Student: The target is the tail terminator from Thauera: MAAEPIDFMALEPLLLDRLRAALPAHVHVLAARDLAGLTEGTQLTPAVHVLYRDYRPGRAPASGWEELDQLWLTVIAVRNVSTLSTNEAVRADAGPLMGAVIGALGGWRPDLRGYKPLSLDGAPAAGYRAGFGYFPLGWRAPMRVRAACTGEP

The starting design is a 71-residue minibinder: GEESFLLFILFIILSEANYDPEFKKDLESAFDEDFDFAVKFVASAAGIDEKELKKYKPEIKKIVFEYLEKN

Predicted complex (target, then binder):
Amino acid sequence: MAAEPIDFMALEPLLLDRLRAALPAHVHVLAARDLAGLTEGTQLTPAVHVLYRDYRPGRAPASGWEELDQLWLTVIAVRNVSTLSTNEAVRADAGPLMGAVIGALGGWRPDLRGYKPLSLDGAPAAGYRAGFGYFPLGWRAPMRVRAACTGEP
Amino acid sequence: GEESFLLFILFIILSEANYDPEFKKDLESAFDEDFDFAVKFVASAAGIDEKELKKYKPEIKKIVFEYLEKN
Repeated sequence: MAAEPIDFMALEPLLLDRLRAALPAHVHVLAARDLAGLTEGTQLTPAVHVLYRDYRPGRAPASGWEELDQLWLTVIAVRNVSTLSTNEAVRADAGPLMGAVIGALGGWRPDLRGYKPLSLDGAPAAGYRAGFGYFPLGWRAPMRVRAACTGEP
Repeated sequence: GEESFLLFILFIILSEANYDPEFKKDLESAFDEDFDFAVKFVASAAGIDEKELKKYKPEIKKIVFEYLEKN
């Protein structure tokens, strides 16, 4: 019997729940799918966007298990609307939120079989446009999956 | 993946279109500038080649302009 299929996106709801519990209530935590709602004309800032990026092979498999690293992004989006809006003002608004996201996810072990604690896997360059700031954080989520032909029911 | 990146590019462009009163004064130029920014940002954040995202420019443009017609 083949093992049950692994849902590579099973981590997404846990990431959303973790961030919503850790961040202030006014911060919007959004999956990529939530962006389809922009047609209502409402822009949600401050926000943390959770995006699945990719995966890469992990360490060599151990005894019937494959290891891989899922790569995720959390993109913090903020807007400073003051008349003196600058990149510095946007950075000041984003700083505490970046710290809160790192504190919430760094070292956190998802309650999901096969996952190891998340670790920060880079902070790609911030982007600034029209008073918005976008601050990405990369996350490595190591996981183990059973080999496809293990025979476990 | 790629779909998530394209959706976030749309988010960037639509957010700026909603908050920038100058966006609608020259839609072609404003879209080109925001699209270039969004692709550069997302490709850098995701560690992929901009070319993988630029090929979707006509589709993204259609979505953005249709959104702006309705709003």

Where do they meet?

Tutor: Binder helix 1 lies along target L35, L38, H49 and F132, and helix 2 covers target P124, R129 and P136. Both touch target Y134, while helix 3 reaches target L38 and T39. Every structure and binding effect here is computed rather than measured.

Student: What does F11→K + S15→V + E16→A + Y19→N do to the binder?

Tutor: Predicted affinity is far lower, with no reliable pose. These helix 1 mutations put a charge where F11 meets target L35 and L38, and remove the groups bonding to target Q43 and R129. Any of them might contribute.

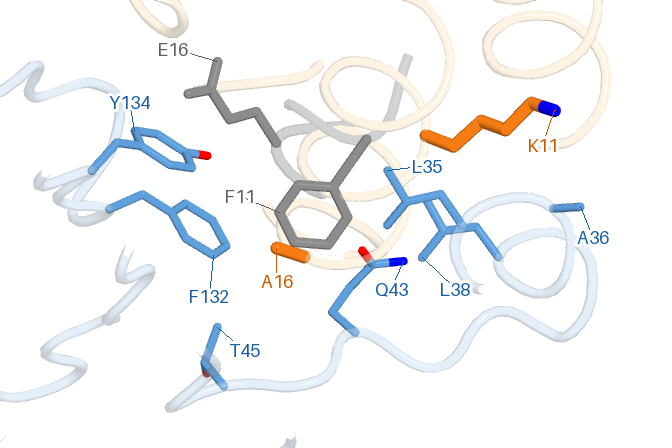
E16→A and F11→K overlaid on the earlier pose near target L35, L38 and F132, with old side chains gray, new ones orange and target residues blue. Dashes in these pictures mark polar contacts in a single prediction; the discussion ignores those that don't recur across predictions.

Student: And A45→W + Y67→K?

Tutor: This mutant is expected to be a much weaker binder, and its placement is uncertain. Tryptophan may crowd target P124 and P136, while lysine may lose Y67's hydrogen bond to the target L38 backbone.

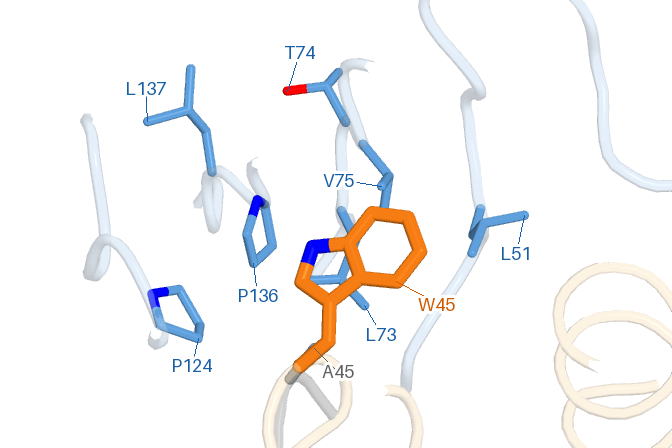
A45→W overlaid on the earlier pose near target L73, P124 and P136.

Student: What about L14→N + A46→D + Y67→Q + N71→L?

Tutor: It is predicted to be severely damaging. Binder D46 gains a salt bridge to target R53, but positions 14 and 67 both let go of target L38, which plausibly outweighs that gain.

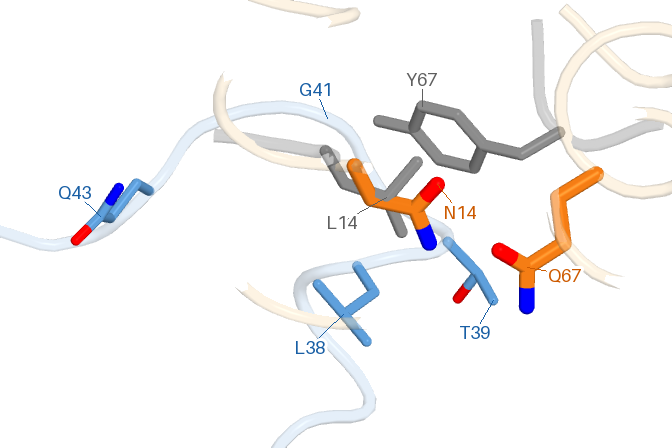
Y67→Q and L14→N beside target L38 and T39.

Student: How does L14→Y + S15→L + Y19→W + A46→Q fare?

Tutor: Predicted affinity falls sharply, and no dependable complex emerges. All four side chains grow, so crowding is possible, and leucine cannot make S15's hydrogen bond to target Q43.

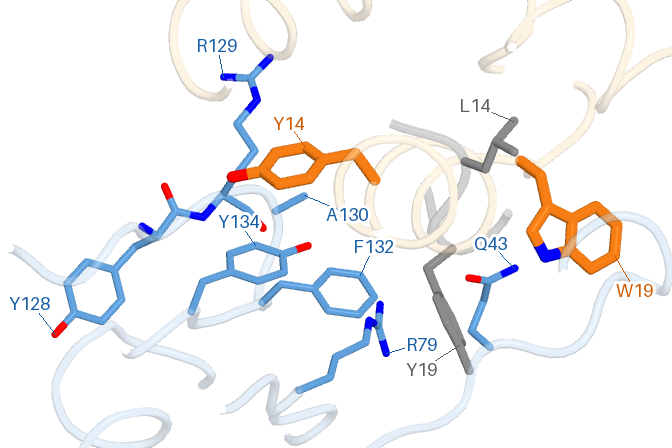
L14→Y and Y19→W overlaid on the earlier pose with target Q43, R79 and F132.

Student: What happens with I12→M + F37→S?

Tutor: Much weaker binding is expected. In the working design, both residues touch target Y134, and F37 also covers target G127 through R129. The new pose is unresolved, but serine probably cannot fill the ring's place.

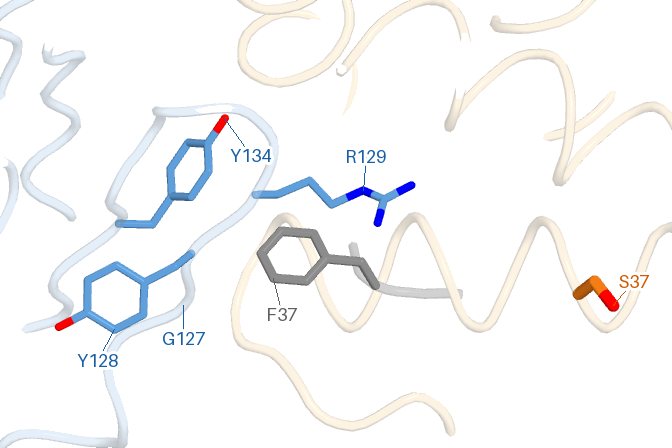
F37→S overlaid on the earlier pose near target G127, Y128, R129 and Y134.

Student: And G1→V + F11→L + N18→L + N71→Q?

Tutor: These are predicted to be tolerated, with about the same result, so the working design stays. Binder L11 keeps the contacts with target L35, L38 and H49, suggesting that a ring is dispensable there. Position 1 loses its backbone hydrogen bonds to target Y52 and R53.

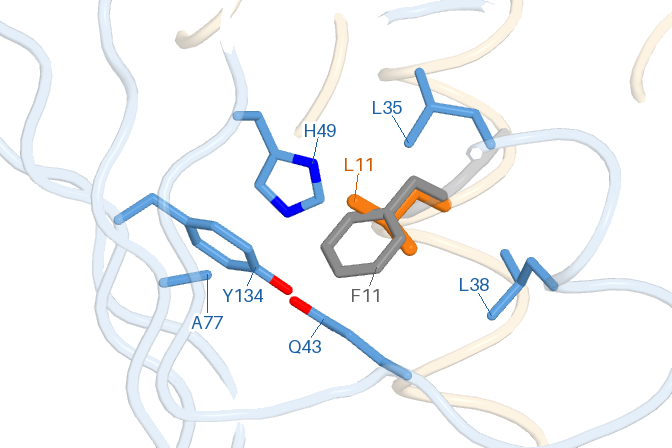
F11→L among target L35, L38, Q43 and H49.

Student: What about F5→E + F11→L?

Tutor: Predicted affinity is far lower, without a trustworthy pose. Since the previous mutant tolerates L11, suspicion falls on glutamate replacing the ring against target R53, though the accompanying mutations differ. An opposite charge nearby does not guarantee a salt bridge.

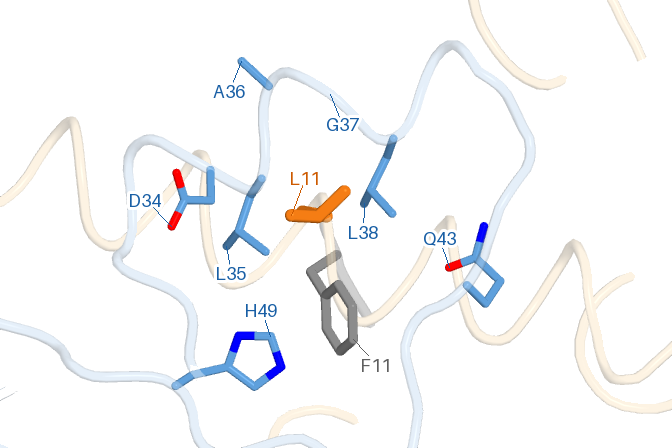
F11→L overlaid on the earlier pose near target L35, L38 and H49.

Student: What does G1→V + A46→E give?

Tutor: It is expected to be a weaker binder. Binder E46 keeps the backbone hydrogen bond to target R53 and adds packing against target R53 and L73. However, G1's hydrogen bonds disappear, as do contacts with target A32, Q43 and P124, which may cost more.

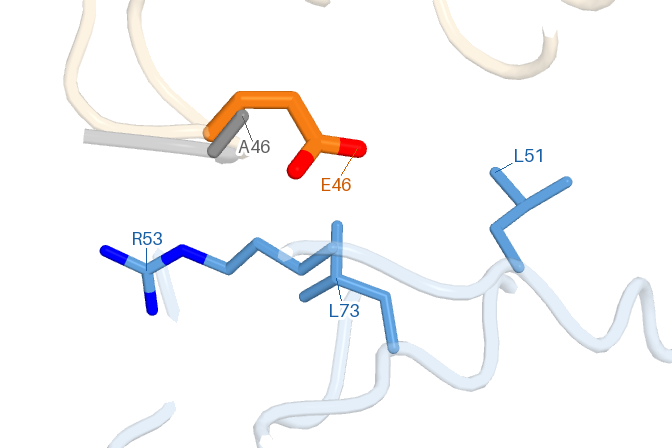
A46→E beside target L51, R53 and L73.

Student: And E16→I + F37→I?

Tutor: The pair is predicted to be highly damaging and leaves the binding mode unclear. Both original residues contact target R129. Isoleucine cannot replace E16's salt bridge and may fit less well than F37's flat ring.

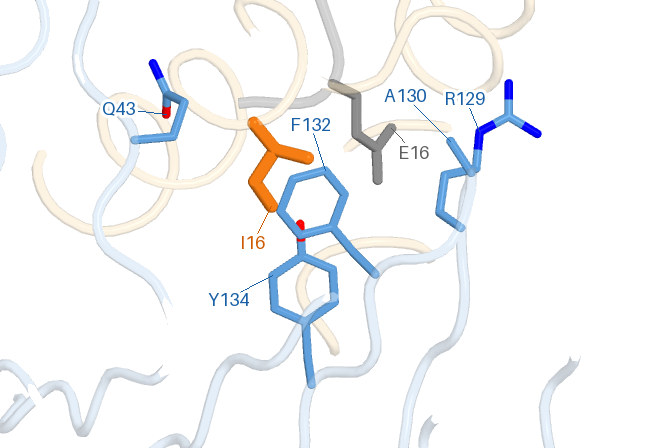
E16→I overlaid on the earlier pose near target R129, A130 and F132.

Student: How about F11→H + L14→I?

Tutor: Predicted affinity is higher, and this becomes the working design. Binder H11 keeps a ring against target L35 and H49 while adding polar atoms. Yet both positions lose their packing on target L38, and binder Y67 loses its hydrogen bond, so the contacts don't readily explain the gain.

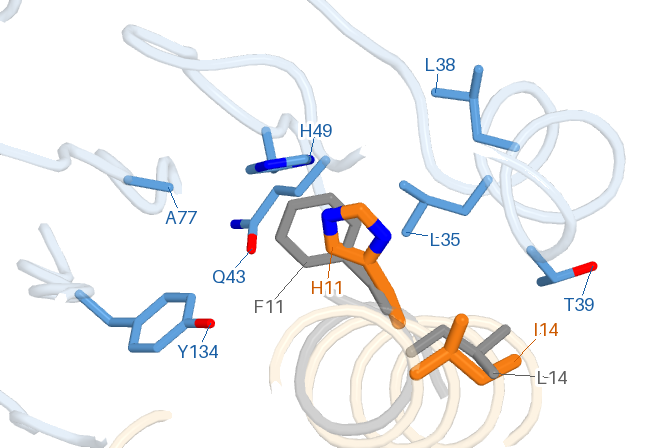
F11→H and L14→I near target L35, L38, T39 and H49.

Student: What does E16→Y + G47→R do?

Tutor: Expected binding is far weaker, with no convincing pose. Tyrosine removes a negative charge beside target R129, while arginine replaces a flexible loop glycine near target R53. Bulk or charge repulsion could be responsible.

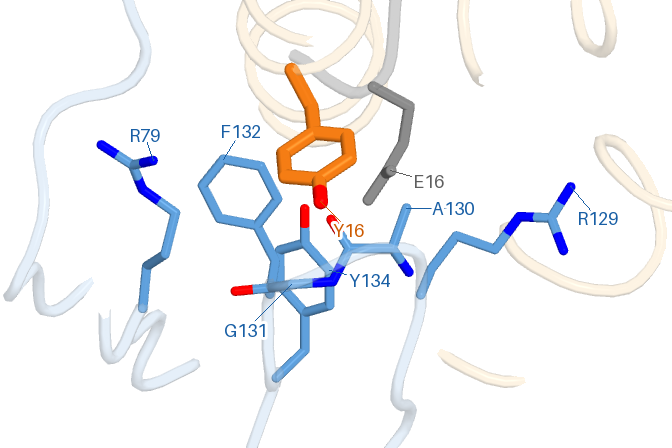
E16→Y overlaid on the earlier pose near target R129, A130 and F132.

Student: And F5→L + D34→N?

Tutor: This is predicted to be advantageous, and both mutations carry forward. Position 5 stays hydrophobic but leaves target R53 to graze target L73. Position 34 trades its salt bridge to target R129 for a hydrogen bond, and binder E33's bridge also goes. The benefit may arise elsewhere, as binder H11 now hydrogen-bonds to target Q43 and binder A45 reaches target L73.

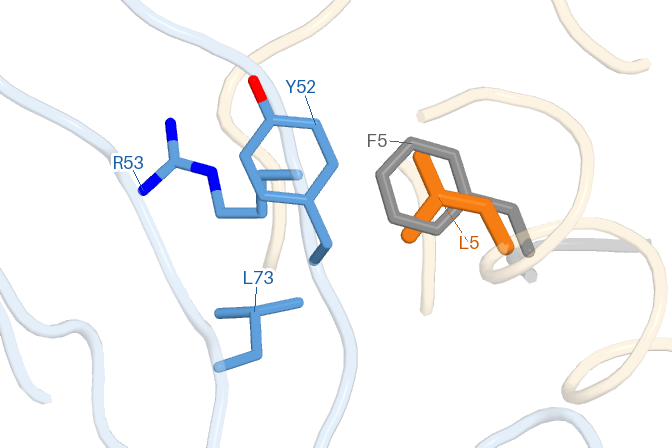
F5→L beside target Y52, R53 and L73.

Student: What about N18→L + S44→F + A45→W + G47→W?

Tutor: Predicted affinity drops steeply. Binder F44 settles against target P124 and binder W45 adds target V75 and Y134, but binder F41 loses target V75 and binder Y19 loses target F132. The added bulk seems to displace existing contacts.

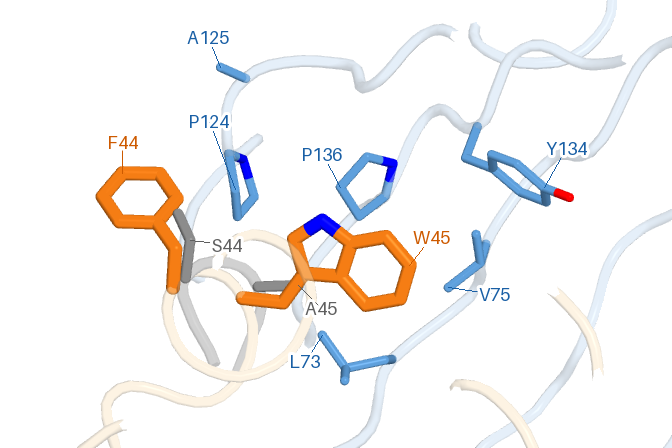
A45→W and S44→F near target V75, P124, Y134 and P136.

Student: How does L7→F + S15→W + N34→Y + F41→S fare?

Tutor: It is expected to be a far weaker binder and cannot be placed reliably. Serine removes the ring spanning target V75, A126, G127, Y134 and P136, while tryptophan may not fit beside target Q43. Neither effect is isolated.

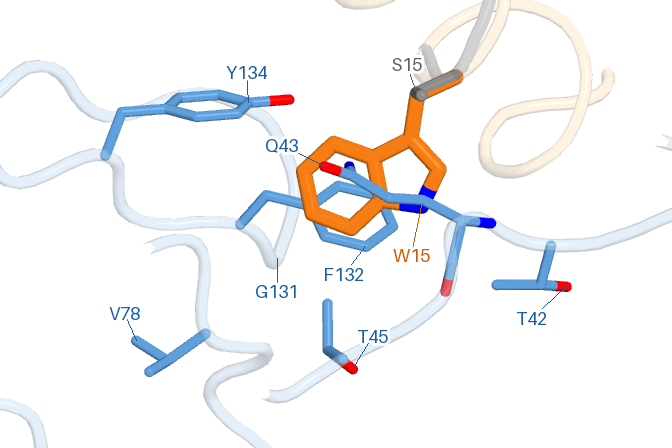
S15→W overlaid on the earlier pose near target Q43, F132 and Y134.

Student: And S4→D + H11→F + E16→A + N34→D?

Tutor: That is predicted to be very damaging, with no settled pose. Phenylalanine cannot make H11's hydrogen bond to target Q43, nor alanine E16's to the target A130 backbone. Undoing two retained mutations, at 11 and 34, may also matter.

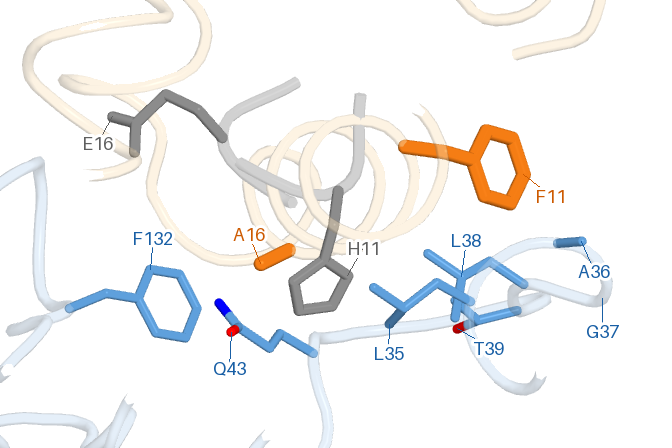
H11→F and E16→A overlaid on the earlier pose near target L35, Q43 and F132.

Student: What does E2→H + S4→D + E16→A + Y19→N do?

Tutor: It is expected to be a stronger binder and becomes the working design. Position 4, formerly in light contact, now packs against target A32, L51 and Y52 and hydrogen-bonds to that tyrosine's backbone, despite the like charge of target E12 nearby. Binder N19 keeps target F132 and adds a hydrogen bond to target R79. Binder A16 only brushes target A130, but binder E33 regains its salt bridge to target R129. D4, A16 and N19 all appear in mutants with far lower predicted affinity, so their company evidently matters.

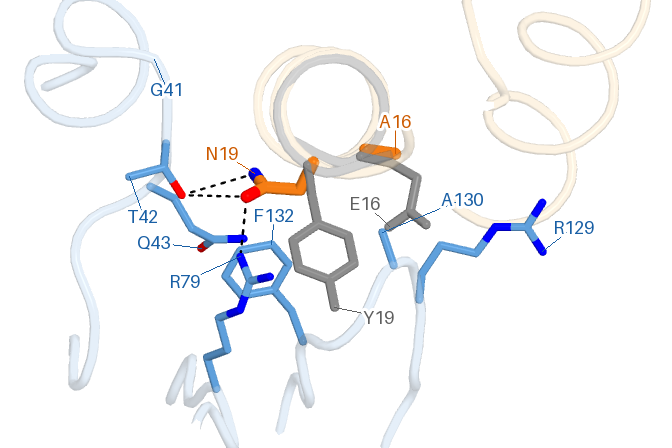
Y19→N and E16→A near target R79, R129, A130 and F132.

Student: Which design is best overall?

Tutor: This last one, with a confidently modelled interface and far higher predicted affinity than the start. It carries E2→H + S4→D + F5→L + F11→H + L14→I + E16→A + Y19→N + D34→N.

Its sequence is: GHEDLLLFILHIIISAANNDPEFKKDLESAFDENFDFAVKFVASAAGIDEKELKKYKPEIKKIVFEYLEKN

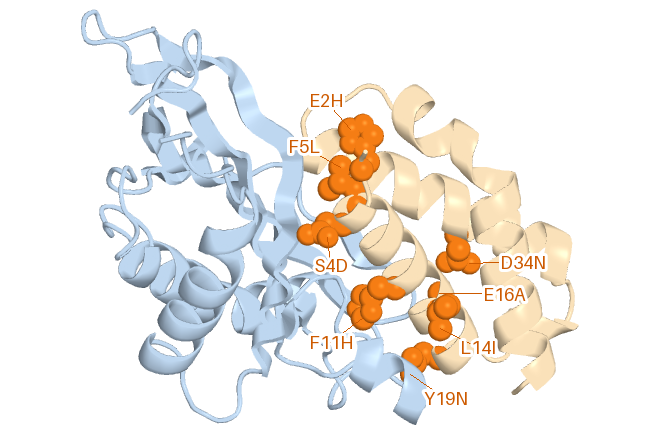
The final complex, with the target pale blue, the binder pale orange and side chains that differ from the start as orange spheres.

Student: So what does this target want from a binder?

Tutor: The predictions favor a hydrophobic center, with binder F8, I12 and F41 around target Y134, a flat F37 over target G127 through R129, I14 against target L38, and a small A45 beside target P124 and P136.

Around it they favor compact polar groups: binder D4 at the target Y52 backbone, binder H11 and S15 at target Q43, binder N19 at target R79, and binder E33 and N34 at target R129.

They disfavor mutants that remove the rings at binder positions 37 or 41, enlarge 15, 16 or 45, or put glutamate at 5 or lysine at 11. Because the mutations come in groups, each of these preferences remains an inference.